# Editing a nanobody against the exodeoxyribonuclease 7 small subunit

The target was the bacterial exodeoxyribonuclease 7 small subunit.

Target sequence: MSDKKTQTFETQLEKLEEIVGQLESGELNLDDSLKKFEEGVQLFKSCKDKLSKAEKKIAQLNESLNEEELD

Starting nanobody, numbered sequentially like the target: EVQLVESGGGQVETGGSLRLSCQASGSDFEDIHIAWFRQRPGKEREFVATIITIFGFRTYGSSVKGRFTISRDNAKSTVYLQMNSLKPEDTAVYYCYAIYDSDDSWGQGTQVTVSS

Backbone model:
């Protein structure tokens, strides 16, 4: 068997939602807010790797917006 | 070595609007993740808003939700914070904070003062 598998996409989204809720609550002090923001960014990077192919398809669906840009 | 420059602060009447800008440089902007924080007089810096680019997730602190809007312009390497319906309690120094890879940076801050 391979090493421990990467978290599922669904589980990663749930963690992002939890991090978002904690940031929005205003309950975190500064240090904890920075750590939660960093955790969200790292989780986002992991999700981005899984979505790269699907992201191409989604961008095609939004082609008019992408055509307006941007360099 | 991401560098951040905030601008757009100033004095405005209660109910007014301001738009803050945070311009990032020193790396690929697509990989730079920005959040706004603010420091009200006598308080610790607190989270205000962030935007996570791929999903378009926008997250706002509860005290500003519905009044502030964060947006991103990749062509200008800039994140904006549109602040509407401003209140005296929004008076603070506003900072942008960026994460790039494993590094982080703060901007110098821009003062926002809301008068009654």
């Amino acid at each position: 068997m391979s090493d421990k598998k990467t978290q599922t996409f669904e589980t990663q989204l749930e963690k992002l939602e939890e991090i978002v809720g904690q940031l929005e609550s205003g309950e975190l002090n500064l240090d904890d807010s920075l750590k939660k923001f960093e955790e969200g960014v790292q989780l986002f990077k992991s999700c981005k790797d899984k979505l790269s192919k699907a992201e191409k398809k989604i961008a095609q669906l939004n082609e008019s917006l992408n055509e307006e840009e941007l360099d | 070595e991401v560098q951040l420059v905030e601008s757009g602060g100033g004095q405005v009447e209660t109910g007014g609007s301001l738009r803050l800008s945070c311009q990032a440089s020193g790396s690929d902007f697509e990989d730079i993740h920005i959040a706004w924080f603010r420091q009200r007089p006598g308080k610790e810096r607190e989270f205000v808003a962030t935007i996570i680019t791929i999903f378009g997730f926008r997250t706002y602190g509860s005290s500003v939700k519905g009044r502030f809007t964060i947006s991103r312009d990749n062509a200008k390497s800039t994140v904006y914070l549109q602040m509407n319906s401003l209140k005296p309690e929004d008076t603070a120094v506003y900072y942008c904070y960026a994460i790039y890879d494993s590094d982080d940076s703060w901007g110098q801050g821009t003062q926002v003062t809301v008068s009654s």

All structures and outcomes described here were computed predictions, and no affinity was measured.

## CDR3 and CDR1 along the target helix

The first candidate carried Y97R in CDR3, where the binder's Tyr97 lay against target Leu34 and Phe37. Its predicted interface was likely worse than that of the starting design, which remained the baseline. Arg97 reached the same two residues, but binder Thr50 lost contact with target Phe37. A charged, flexible side chain probably suited this hydrophobic patch less well than an aromatic ring.

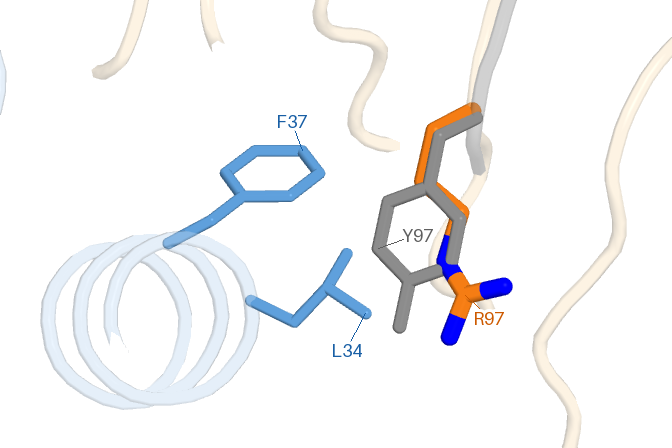
Y97R is shown with the old side chain in gray, the new one in orange, and target Leu34 and Phe37 in blue. The close-ups each come from a single predicted structure, whose polar contacts are dashed; some don't hold up in repeat predictions, and the text doesn't count them.

D101Y replaced the binder's Asp101, a CDR3 residue joined to target Lys45 by a backbone hydrogen bond. One would have expected this variant to bind about as tightly as the baseline, and it was not kept. Tyr101 only grazed Lys45. Elsewhere, binder Asp31 gained a salt bridge to target Lys48, while binder Phe55 parted from target Leu51. These gains and losses may have offset one another.

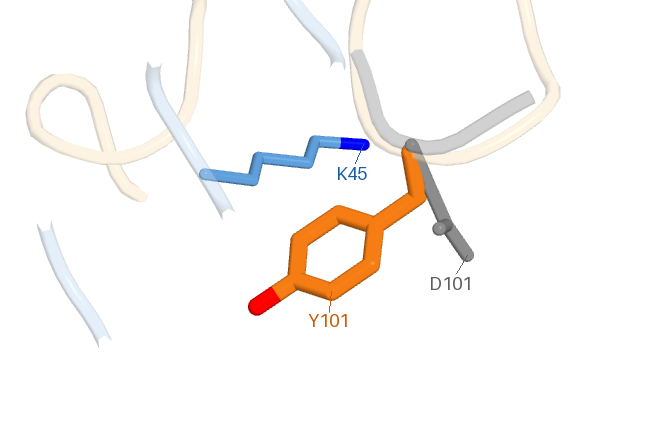
D101Y is shown beside target Lys45.

A35I enlarged the binder's Ala35 in CDR1, which rested on target Phe37. The model indicated greatly impaired binding, and alanine was retained. The variant could not be placed on the target with confidence, so its contacts were unknown. A plausible explanation was that the space beside the target's ring admitted a methyl group but not a branched side chain.

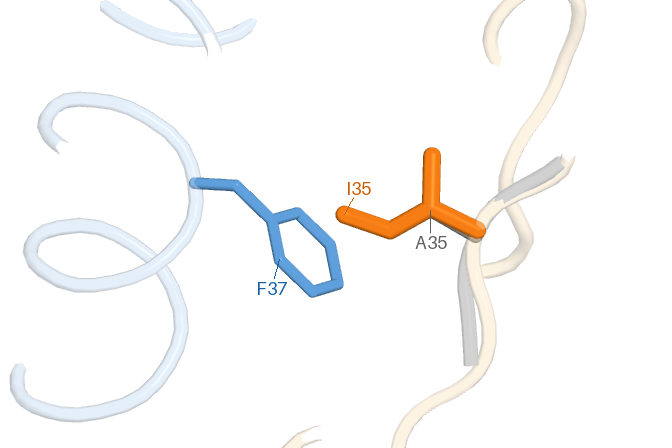
A35I is shown beside target Phe37.

D101G removed the side chain from binder Asp101, the residue with the backbone hydrogen bond to target Lys45. When the edit was introduced, predicted binding held steady, and the baseline stood. Gly101 made only marginal contact with Lys45. Since both tyrosine and glycine were tolerated, neither the aspartate nor its hydrogen bond appeared to contribute much.

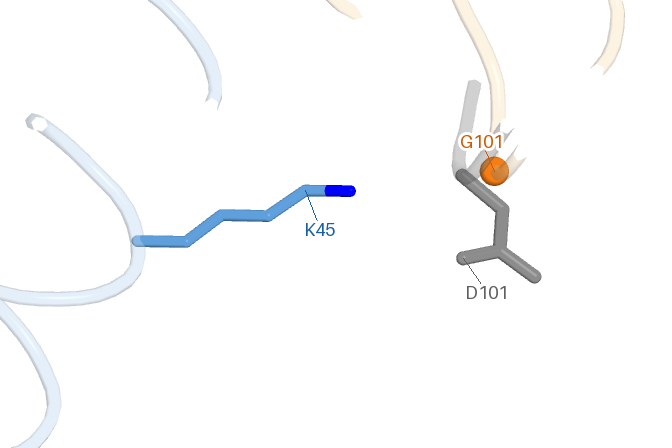
D101G is shown beside target Lys45.

## CDR2 and CDR1 around target Phe44

I52L moved the branch point of the binder's Ile52, a CDR2 side chain touching target Phe44. The predicted interface was likely as good as the baseline's, and the edit was not adopted. Leu52 met the same ring, suggesting that either hydrophobic shape could serve there.

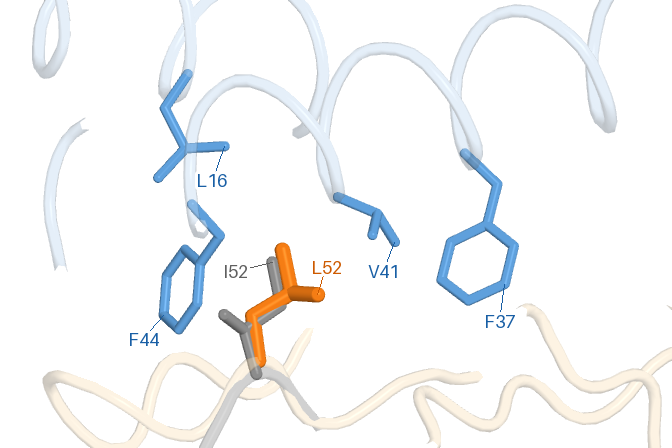
I52L is shown among target Leu16, Phe37, Val41 and Phe44.

I54T put a smaller, polar residue in place of binder Ile54, which lay in CDR2 against target Phe44 and Lys48. The variant was expected to bind about as tightly as the baseline, which was left unchanged. Thr54 had no consistent contact with the target, and binder Ile99 lost target Val41. However, binder Thr53 now reached target Phe44 and binder Phe57 reached target Val20, so neighboring residues may have made up the difference.

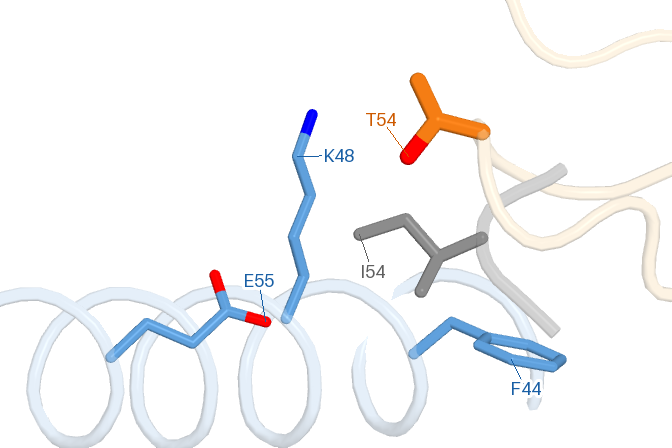
I54T is shown with target Phe44, Lys48 and Glu55.

H33D placed a negative charge in CDR1, where the binder's His33 touched target Val41 and Phe44. The model indicated improved binding, and this candidate became the baseline. Asp33 kept only the Val41 contact, but CDR2 engaged more of the target: the binder's Ile54, Phe55 and Phe57 gained target Lys45, Lys48 and Val20, respectively. Packing was lost between binder Thr59 and target Glu24, and between binder Ile99 and target Val41. The shorter side chain may have let CDR2 settle closer, and its charge may have complemented the nearby target Lys45, although no salt bridge appeared.

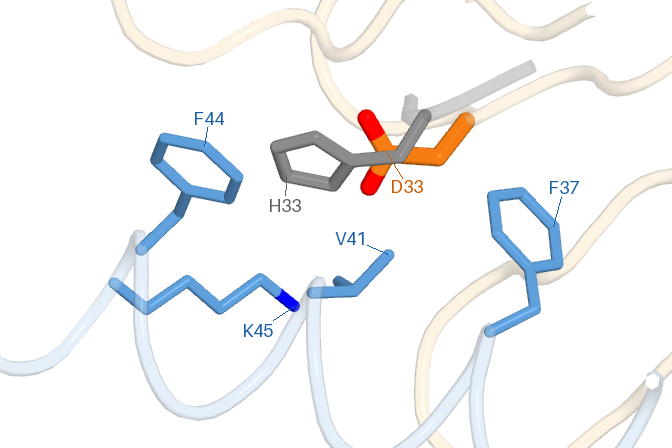
H33D is shown with target Phe37, Val41, Phe44 and Lys45.

I54A trimmed the binder's Ile54, which by then contacted target Phe44, Lys45 and Lys48. With this edit, predicted binding improved, and the baseline became H33D+I54A. Ala54 still reached Phe44 and Lys48, while binder Ile52 gained target Val41 and binder Phe55 gained target Cys47. Alanine probably preserved a small nonpolar contact while leaving its neighbors room to fit. Threonine, which branches close to the backbone as isoleucine does, had offered no such benefit in the starting design.

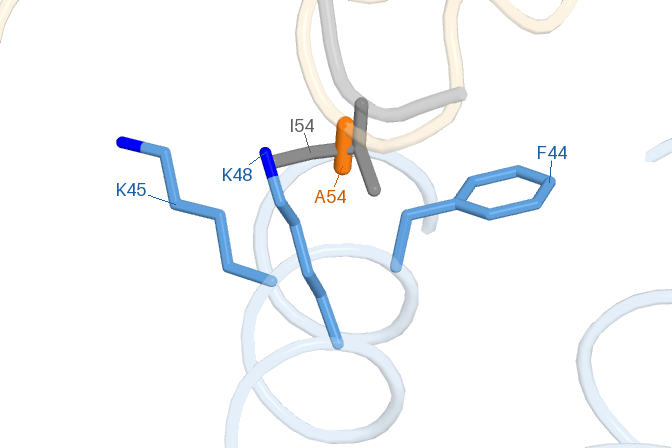
I54A is shown with target Phe44, Lys45 and Lys48.

D33N exchanged the carboxylate of binder Asp33, which sat against target Val41, for a neutral amide. The predicted interface was likely far worse than the baseline's, so aspartate stayed. Asn33 still touched Val41, and the contacts did not explain the drop. Because the two residues are nearly the same size, the result pointed to charge, perhaps a longer-range attraction to target Lys45. That reading also fitted the advantage of aspartate over the largely neutral histidine.

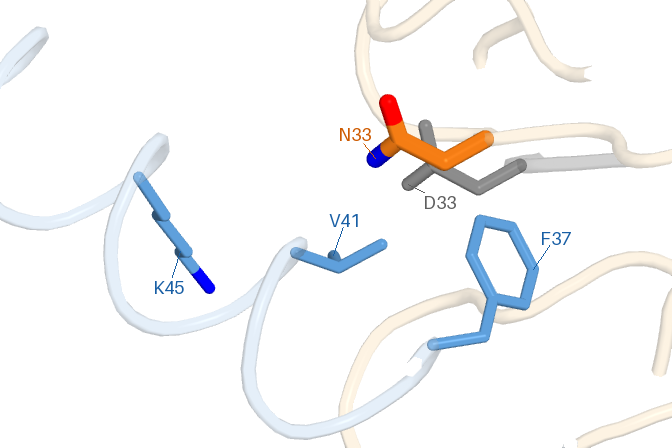
D33N is shown with target Phe37, Val41 and Lys45.

## The CDR3 loop

I99V shortened the binder's Ile99, which lay across target Phe37 and Glu38. One would have expected much the same binding as for the baseline, and isoleucine was kept. Val99 retained target Phe37 but no longer reached Glu38, and binder Ile52 lost target Val41. Neither lost contact seemed essential.

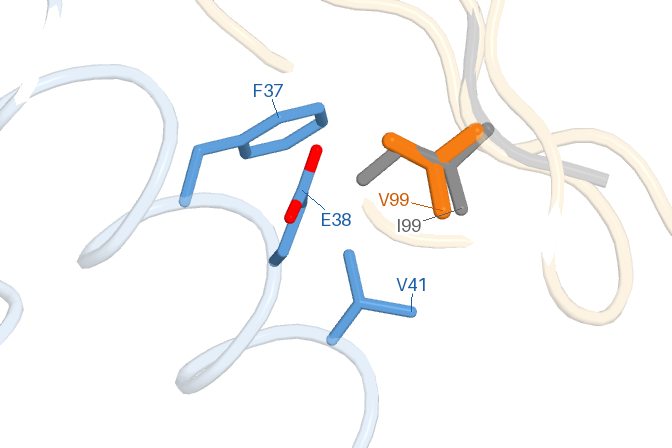
I99V is shown with target Phe37, Glu38 and Val41.

D104S removed the charge of binder Asp104, a CDR3 residue with no consistent partner on the target. Modelled binding was essentially unaltered, and the edit was set aside. Ser104 also made no lasting contact. Any repulsion between the aspartate and target Glu38 was presumably too weak to matter.

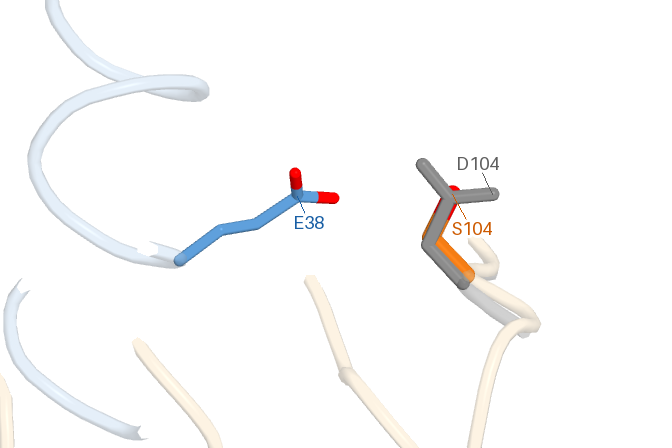
D104S is shown with target Glu38.

D103S made the same exchange at the adjacent binder Asp103, which likewise lacked a stable target contact. On introducing it, predicted binding stayed level, and the baseline was retained. Ser103 remained clear of the target. The contrast with binder position 33 suggested that the value of a negative charge depended on where it sat.

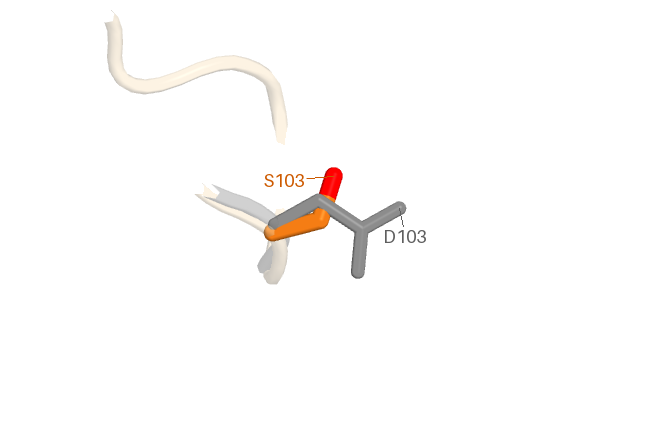
D103S is shown with no target residue near enough to be drawn.

I99W put a large indole ring in place of binder Ile99, next to target Phe37 and Glu38. Its predicted interface was likely on a par with the baseline's, and it was not carried forward. Trp99 kept Glu38 and traded target Phe37 for Val41. This position appeared open enough to accept hydrophobic side chains of quite different sizes without rewarding the extra bulk.

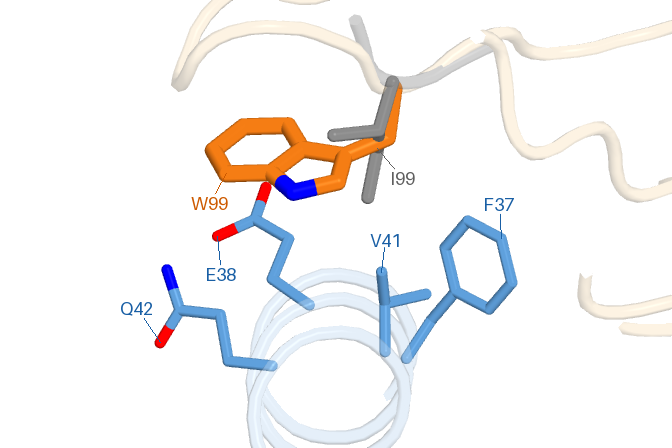
I99W is shown with target Phe37, Glu38, Val41 and Gln42.

## The helical face from target Leu34 to Lys48

A35Y introduced an aromatic ring where the binder's Ala35 met target Phe37. The variant was expected to bind far more weakly than the baseline and was discarded. As with isoleucine, no reliable bound arrangement emerged. Both an aliphatic and an aromatic replacement had now fared badly, which made lack of room the likeliest cause.

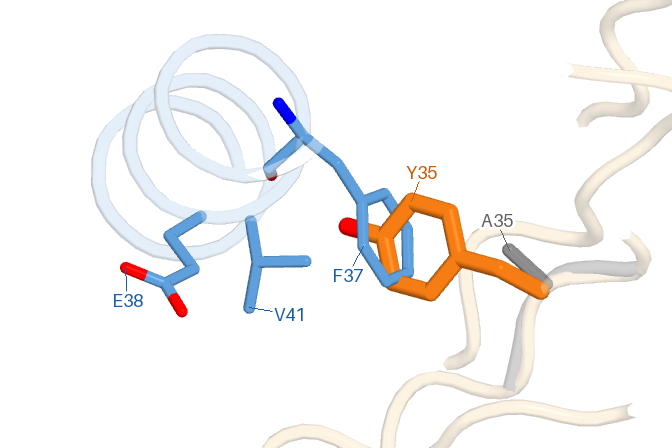
The A35Y variant is laid onto the earlier design's pose, with target Phe37, Glu38 and Val41.

T50V swapped a hydroxyl for a methyl group on binder Thr50, a CDR2 residue bordering target Phe37. The model indicated about the same binding, so threonine remained. Val50 preserved the contact, and binder Asp33 now touched the same ring. Threonine and valine have similar shapes, and shape may have mattered more here than polarity.

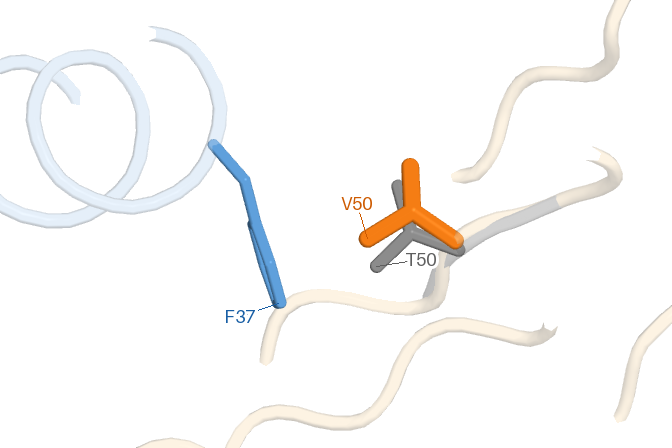
T50V is shown beside target Phe37.

Y97F removed the hydroxyl from binder Tyr97, whose side chain covered target Leu34 and Phe37. When this edit was made, predicted binding held steady, and tyrosine was kept. Phe97 maintained both contacts, although binder Ile52 lost target Val41. Together with the arginine result, this suggested that the ring was the useful part of the tyrosine.

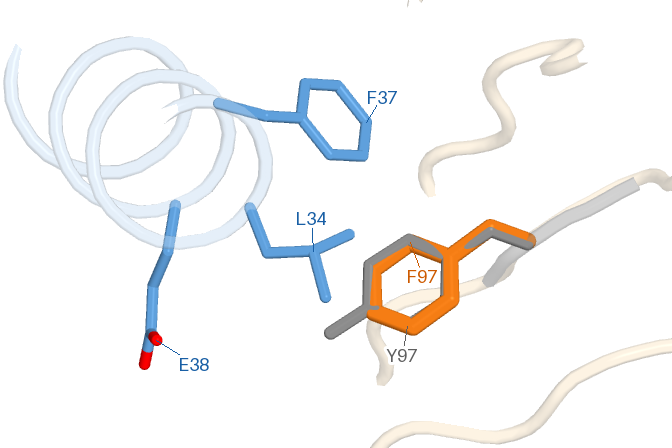
Y97F is shown with target Leu34, Phe37 and Glu38.

A54D added a carboxylate to binder Ala54 in CDR2, beside target Phe44 and Lys48. The predicted interface was likely worse than the baseline's, and alanine was retained. Asp54 lay against Lys48 and formed a salt bridge with it, but no longer touched Phe44. The new ion pair probably failed to repay the lost hydrophobic contact and the cost of drawing a charged group partly out of water.

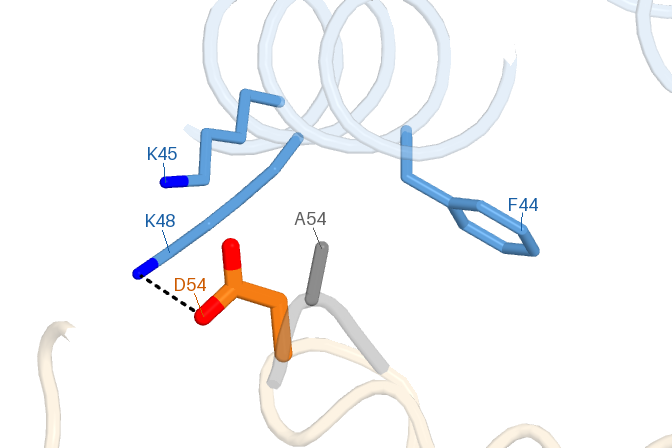
A54D is shown with target Phe44, Lys45 and Lys48.

## The interface as a whole

The best design was H33D+I54A. Its interface was modelled with confidence, and its predicted binding was far better than that of the starting nanobody.

Final sequence: EVQLVESGGGQVETGGSLRLSCQASGSDFEDIDIAWFRQRPGKEREFVATIITAFGFRTYGSSVKGRFTISRDNAKSTVYLQMNSLKPEDTAVYYCYAIYDSDDSWGQGTQVTVSS

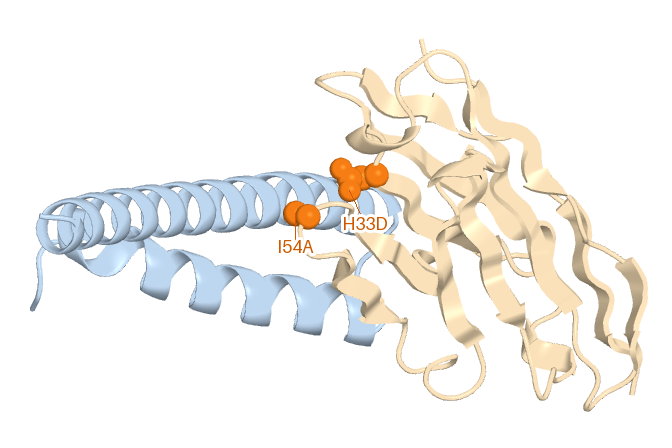
The final complex is shown with the target in pale blue, the binder in pale orange, and the side chains changed by H33D+I54A as orange spheres.

The predictions favored a binder that covered the target's hydrophobic helical surfaces with both framework and loops. In the binder's framework, Phe37, Glu44, Arg45 and Trp106 gathered around target Leu30, and Phe47 met target Leu23. The binder's Thr59 and Ser62 hydrogen-bonded to target Glu24, which also formed a salt bridge with binder Lys65. In CDR2, Phe55 and Phe57 both lay against target Phe44. None of these positions was edited, so their importance was inferred from contacts alone.

Among the binder positions tested, the predictions favored a negatively charged aspartate at 33, alanine at both 35 and 54, and an aromatic ring at 97. They accepted threonine or valine at 50, isoleucine or leucine at 52, and hydrophobic residues from valine to tryptophan at 99, and were indifferent to the edits at 101, 103 and 104. The changes to avoid were, above all, added bulk at 35 and loss of the charge at 33, followed by a charged residue at 97 or 54, where the target's phenylalanines appeared to prefer nonpolar partners.